Researcher: The target is a putative phage associated protein: MPTITRKVNPRNQVGATPWGNSHKLQYPLRTAANGGAIDADSSAPIAIGDKVRLGRIPAGSLLADSLMVISTAFTAGVTANIGFEYIDGVDSTAAPQDDDYFAAAAVLSSAALLRKTTPTMPVTLPKDAWLIATFAGANNAKVARLDMVLSLASEGVA

The starting nanobody, numbered sequentially along its chain, is: QVKLEESGGGSVQTGGSLRLTCAASGRDLSIKAIGWFRQAPGKEREFVSGIKWRRGLTGYADSVKGRFTISRDNAKNTVDLQMNSLKPEDTAIYYCAAAKYFFGRLYEELVEYWGQGTQVTVSS

The predicted pose of the binder on its target:
């Protein structure tokens, strides 16, 4: 089951204050006419069971909320779980990896605006993670676009 | 590695009930879901029901929704399928299955471990 990693741009820096920070990170995924991810280490059509690494979530981020924007629909039947896994490949008992933390079996075959509806508690990541999408339902065979917008808080200093 | 063993199969009259149990042994921390498939004679194997281990999310095929209930017992490390209001079309070999991901159902091509199967026969 291939893992597809998107090319990531330099991260925005967010100024720290003694009270903490709240910020948003945006993670686009575009596909080409053959259904494969654009600007990734693989251009093969995204298939059932494929995992796409959308970008990094920094250590210390409090995961609060998310918005998924599907501006161009995927092929009929395509769904995805949206969640996170740690970059070092090692799970955490304090904040266990969760492949559907933000969305479970979300329908990607219609343009939509989808807020996080999973009943997961906010967690602070102890280490850097990938935001991941795990695809199911059908293989993608068309031009499509989704953006994940995460609402995060950085830990403040006392 | 995970080993799955089914039990509880047998014969029953239409309208009857059976309870299948899948006992899991061994370890594979990547496995997040366990469920059931069935294969009737001359037909392809089809999804019946599944449960996500951590959060207890369940899913059912339309043909069994409202009649079958999947549950887990963490103390015994088992998954049970309570089958009520059984019909002749429920006759099949029932297989326990374990997978990394749960999408409100299991996909046969993504199943990592299979049980040996247990026969369920529903007579008229």
């Amino acid at each position: 089951m291939p893992t597809i990693t998107r090319k990531v741009n330099p991260r925005n820096q967010v100024g720290a204050t003694p009270w903490g920070n709240s910020h948003k990170l945006q993670y686009p995924l575009r596909t080409a006419a053959n259904g494969g991810a654009i600007d990734a280490d693989s251009s093969a059509p995204i298939a059932i069971g494929d995992k796409v690494r959308l970008g990094r979530i920094p250590a210390g981020s409090l995961l609060a909320d998310s918005l998924m924007v599907i501006s161009t629909a995927f092929t009929a039947g395509v769904t995805a779980n949206i969640g996170f896994e740690y970059i070092d490949g090692v799970d955490s008992t304090a904040a266990p990896q969760d492949d559907d933390y933000f969305a479970a079996a979300a329908v990607l075959s219609s343009a939509a605006l989808l807020r996080k509806t999973t009943p997961t508690m906010p967690v602070t990541l102890p280490k850097d993670a990938w935001l991941i999408a795990t695809f199911a339902g059908a293989n993608n065979a068309k031009v499509a676009r989704l953006d994940m917008v995460l609402s995060l808080a950085s830990e403040g200093v006392a | 590695q995970v080993k799955l063993e089914e039990s509880g199969g047998g014969s029953v009259q239409t309208g009857g009930s059976l309870r299948l149990t899948c006992a899991a042994s061994g370890r594979d921390l990547s496995i997040k879901a366990i469920g059931w498939f069935r294969q009737a004679p001359g037909k392809e194997r089809e999804f019946v029901s599944g449960i996500k281990w951590r959060r207890g999310l369940t899913g059912y095929a339309d043909s069994v929704k409202g009649r079958f209930t999947i549950s887990r017992d963490n103390a015994k490390n088992t998954v049970d399928l309570q089958m009520n209001s059984l019909k002749p079309e429920d006759t099949a070999i029932y297989y326990c299955a374990a997978a990394k991901y749960f999408f409100g159902r299991l996909y046969e091509e993504l199943v990592e471990y299979w049980g040996q199967g247990t026969q369920v026969t529903v007579s008229s």

How does it sit?

Modeller: Every structure and binding effect here is a computed prediction, not a measurement. In CDR2, K52 forms salt bridges with target D98, D99 and D100. R55 pairs with target D98 and D100 and touches T120, while R54 rests on target P96.

In CDR3, F103 lies against target N81, T134, F135 and A136, and F102's backbone hydrogen-bonds to that N81. Y101 touches target D99 and T134, Y107 meets target A136 and G137, hydrogen-bonding to the latter's backbone, and L110 covers target G49.

Researcher: The first trial is F102T+L110V, changing the residues at target N81 and G49. Does it bind more or less tightly?

Modeller: Far less tightly, by prediction, and no reliable pose emerges. Both side chains become smaller and beta-branched, but either swap could be responsible.

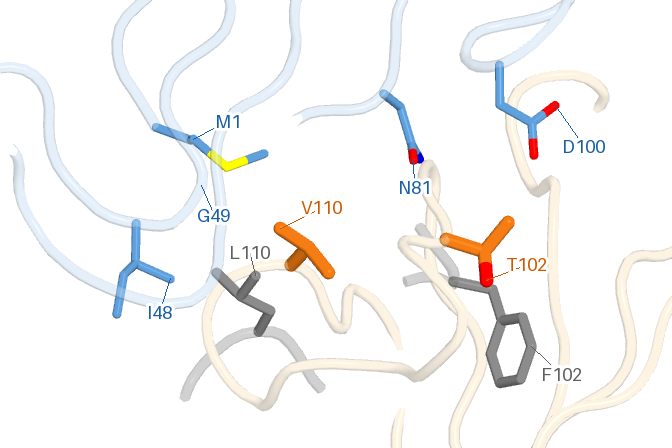
F102T+L110V near target G49 and N81, with old side chains gray, new ones orange and target residues blue. Dashes in these pictures mark polar contacts in a single prediction; the text counts only contacts that most of the models share.

Researcher: In CDR2 and CDR3, L57 and G104 have no steady target contacts. What happens to binding with L57K+G104L?

Modeller: It likely goes up, making this the parent sequence, the design subsequent trials build on. K57 forms a salt bridge with target D100, which R55 gives up, and L104 settles against target A104 and A105. Lysine suits the acidic loop and leucine the alanines' methyl groups, though their shares of the gain are unknown.

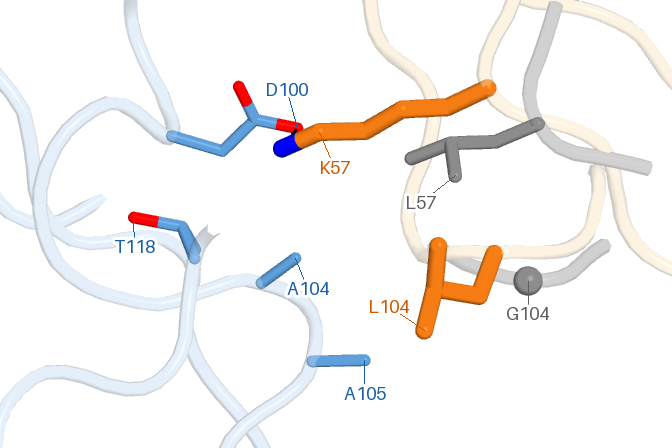
L57K+G104L with target D100, A104 and A105.

Researcher: F102M+Y107G changes the residue bonded to target N81 and the ring against target A136 and G137. Which way does affinity move?

Modeller: Sharply downward, the prediction says, with no dependable placement. Glycine removes a packing surface and may loosen CDR3, but F102 loses its ring too.

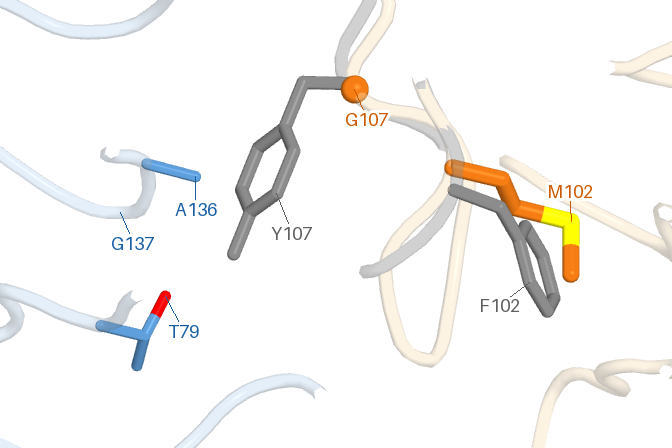
F102M+Y107G with target T79, A136 and G137.

Researcher: F103 covers target N81 and T134 through A136, and L104 the target's alanine pair. Would F103R+L104A outcompete the parent sequence?

Modeller: No, it would plausibly lose badly, and its pose is uncertain. Arginine puts charge on an uncharged patch while alanine shortens the neighbouring contact; either could hurt.

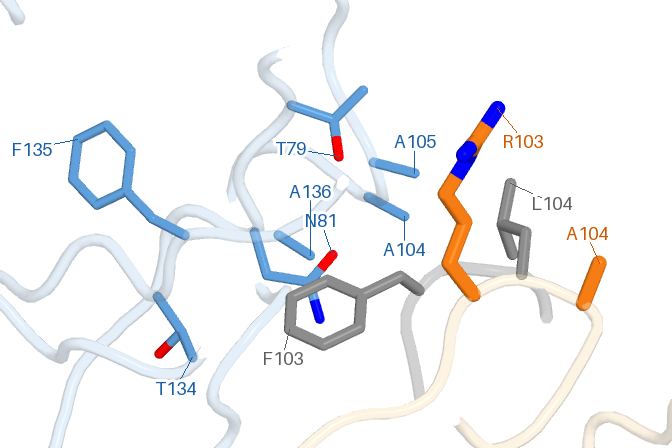
F103R+L104A with target N81, A104, A105 and T134 through A136.

Researcher: W53 in CDR2 has no lasting target contact, and K100 in CDR3 touches target M1. Does W53F+K100R damage binding?

Modeller: It doesn't; predicted binding improves, and both swaps join the parent sequence. F53 still makes no steady contact, and R100 still touches target M1, so the contacts don't explain the gain.

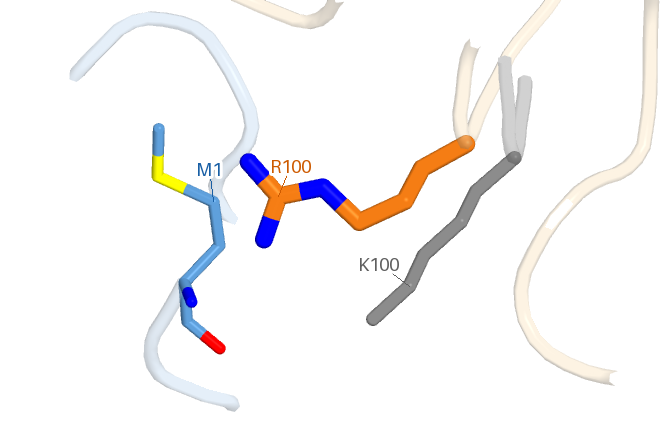
K100R beside target M1.

Researcher: L104 rests on target A104 and A105. Is L104V a gain-of-binding swap?

Modeller: No, it is expected to lose a great deal. Valine only grazes target A105, probably lacking the reach to cover both alanines. Elsewhere, K57 loses its salt bridge to target D100, R54 gains one to target D98, and Y101 and F103 pick up target D99 and A105, respectively.

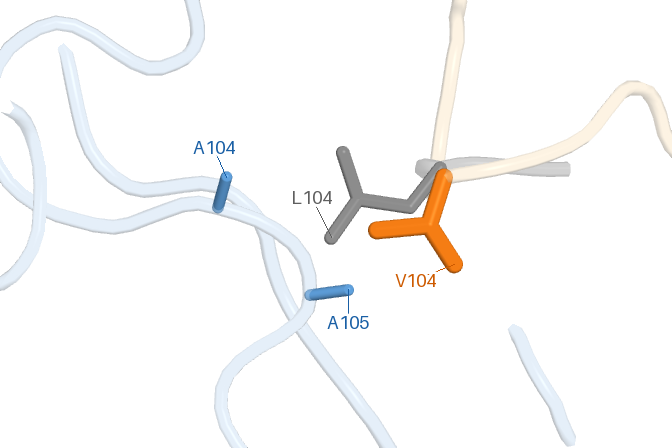
L104V with target A104 and A105.

Researcher: F103 now touches target A80 as well as N81 and T134 through A136. Is F103P a tighter or weaker binder?

Modeller: Much weaker, as modelled, with no convincing pose. Proline probably cannot cover that broad patch, and it constrains the backbone beside F102's hydrogen bond.

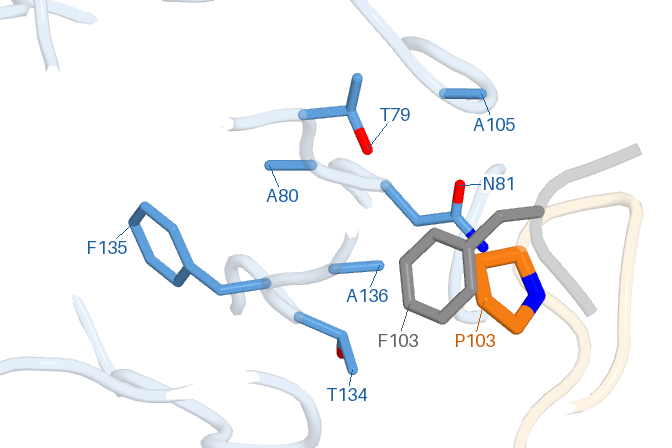
F103P with target A80, N81 and T134 through A136.

Researcher: R54 now pairs with target D91, touches P96 and D98, and hydrogen-bonds to Q97's backbone. L110 contacts target M1, I48 and G49. What does R54Q+L110Y do to binding?

Modeller: It likely falls steeply. Q54 keeps only target D98. Y110 keeps target M1 and G49, adding a hydrogen bond to G49's backbone, but loses I48. Y107 slips off target G137, while K57 adds packing and a hydrogen bond to target D100's backbone. The new bonds perhaps cannot repay the lost packing, though neither swap is isolated.

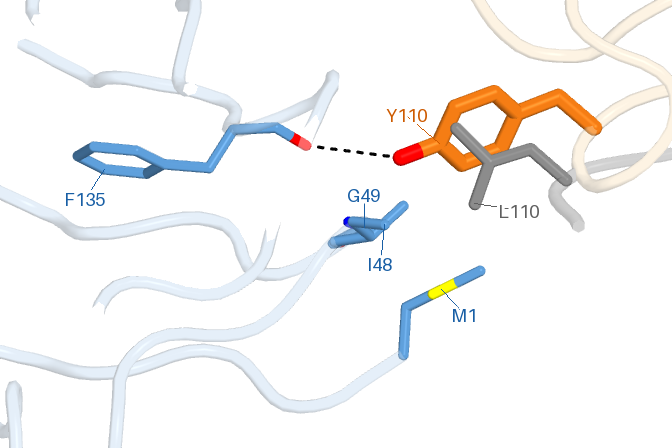
L110Y with target M1, I48 and G49.

Researcher: Back at L104, on the target's two alanines, where does L104W take affinity?

Modeller: Downward in the prediction, though less than valine does. Tryptophan touches target A104 but not A105. The rigid ring may fit this spot less well than leucine, which spans both.

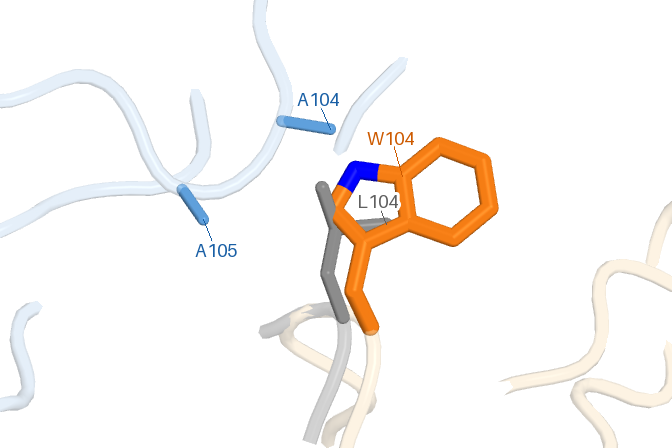
L104W with target A104 and A105.

Researcher: R100V+F103W replaces the contact with target M1 and the ring on the target's N81 patch. Would it beat the parent sequence?

Modeller: No, it would probably lose by a wide margin, and no trustworthy pose appears. Tryptophan may be too bulky, or valine too short to reach target M1.

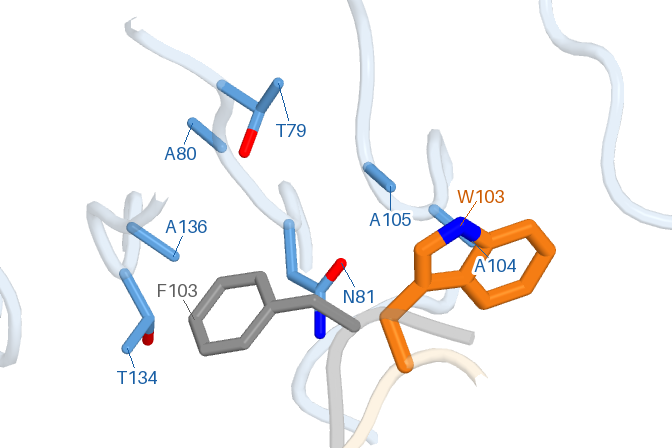
F103W with target A80, N81, T134 and A136.

Researcher: F102's contact is its backbone hydrogen bond to target N81. Does F102L alone harm binding?

Modeller: It does; predicted binding suffers severely, and the pose becomes unreliable. Leucine has the same backbone, so the contact doesn't explain this. The ring may help hold CDR3 in shape.

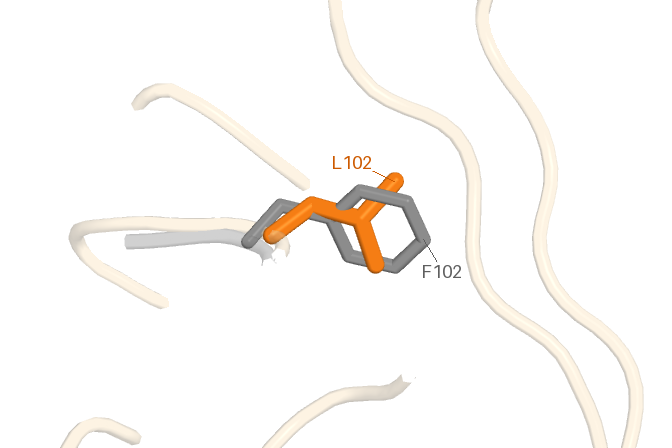
F102L, with no target residue close enough to be drawn.

Researcher: R54 meets target D91 and P96 through D98, while Y101 lies on target T134. Does R54S+Y101W gain binding?

Modeller: No, the computed loss is large, without a credible pose. Serine may be too short for target P96, or tryptophan may crowd target T134.

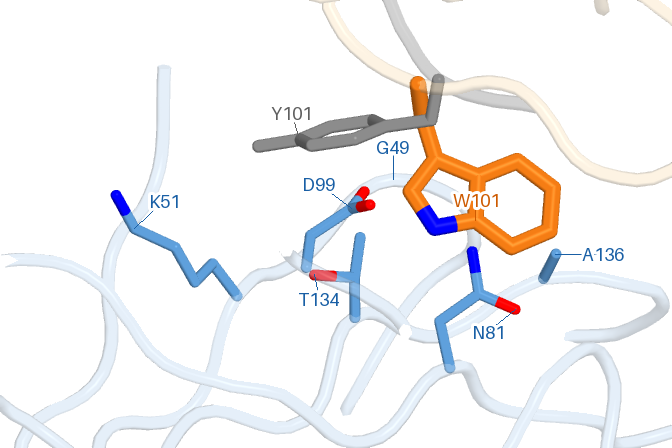
Y101W with target N81, D99, T134 and A136.

Researcher: K57N+F102H alters the salt bridge to target D100 and the residue bonded to target N81. Does it bind more or less strongly?

Modeller: Less strongly, by prediction. N57 is neutral and only brushes target D100, which could account for the decline. H102 keeps the backbone bond, hinting that a flat ring preserves a pose that variants with threonine, methionine or leucine there lose.

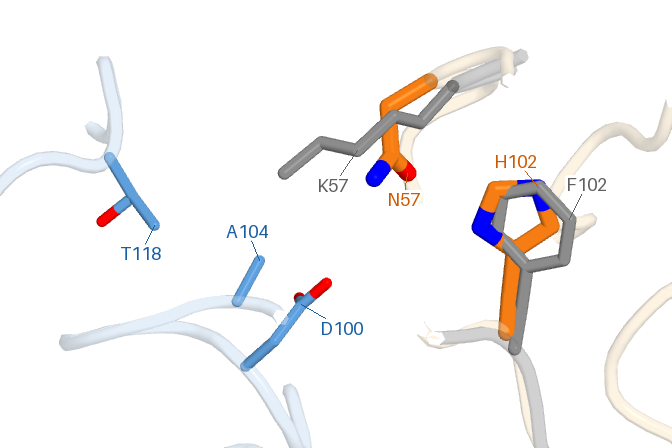
K57N+F102H with target D100, A104 and T118.

Researcher: R54L replaces the arginine that pairs with target D91, bonds to Q97's backbone and touches P96 and D98. What happens to binding?

Modeller: It likely rises, and L54 enters the parent sequence. Leucine drops both polar bonds but still lies against target P96 and D98. Nonpolar contact with the proline may matter more than an exposed salt bridge. Glutamine misses that proline and serine offers little surface, although both come with second swaps.

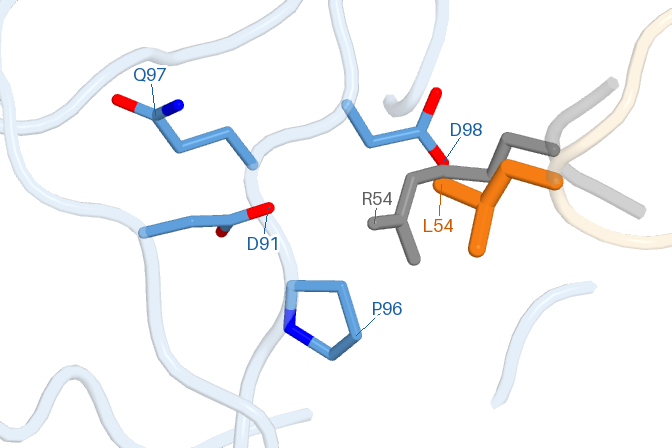
R54L with target D91, P96, Q97 and D98.

Researcher: Y101 touches target T134, and F103 covers target N81 and T134 through A136. How does affinity shift with Y101F+F103L?

Modeller: Far downward, as computed, with no well-defined pose. Both swaps look conservative, yet one removes a hydroxyl and the other a flat ring, and either loss might matter.

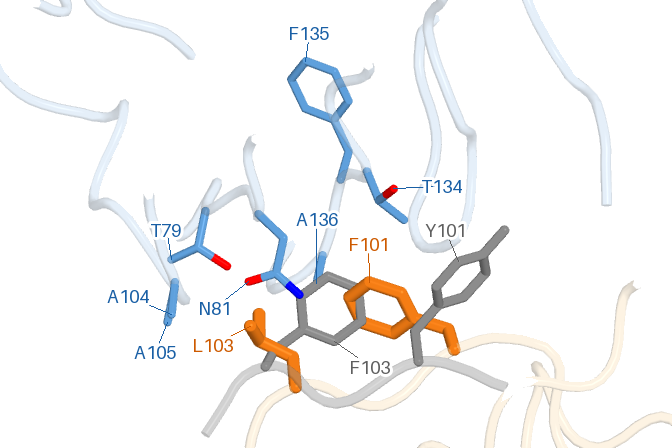
Y101F+F103L with target N81 and T134 through A136.

Researcher: F103T+L110V changes that same ring and the leucine on target I48 and G49. Would it outcompete the parent sequence?

Modeller: No, it is predicted to fall far behind, with no secure placement. Both replacements are shorter and probably leave their target surfaces poorly covered.

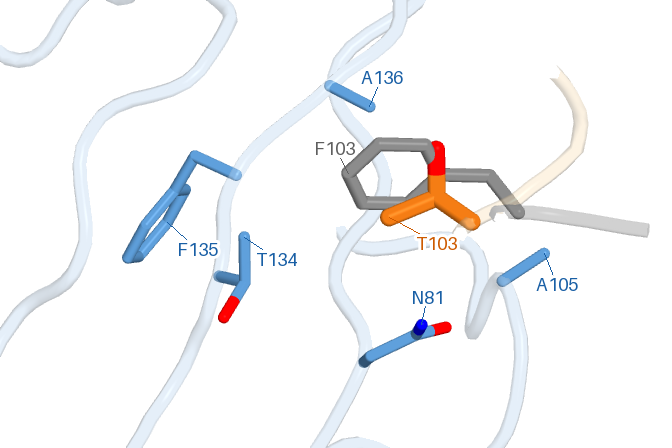
F103T with target N81 and T134 through A136.

Researcher: Which design comes out best overall?

Modeller: It carries W53F+R54L+L57K+K100R+G104L, with a confidently modelled interface and far better predicted binding than the start. Its sequence is: QVKLEESGGGSVQTGGSLRLTCAASGRDLSIKAIGWFRQAPGKEREFVSGIKFLRGKTGYADSVKGRFTISRDNAKNTVDLQMNSLKPEDTAIYYCAAARYFFLRLYEELVEYWGQGTQVTVSS

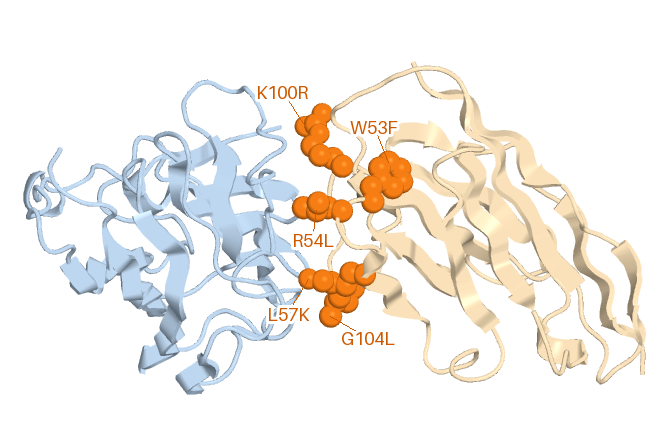
The final complex, target pale blue and binder pale orange, with side chains that differ from the start as orange spheres.

Researcher: What does this target want from a binder?

Modeller: The predictions favor positive side chains at binder positions 52, 55 and 57, facing the target's acidic D98 to D100, alongside leucine at 54 against target P96.

In CDR3 they favor phenylalanine at 102, whose backbone bonds to target N81, phenylalanine at 103 over target N81 and T134 through A136, and leucine at 104 spanning the target's alanines. Around these, the best design keeps Y101 on target T134, Y107 on target A136 and G137, and L110 on target I48 and G49, although these are only ever changed in pairs of swaps. F53 and R100 are favored together for unclear reasons.

The predictions argue against losing the ring at 102, against valine or tryptophan at 104, and against replacing F103, since every variant that does so loses its pose.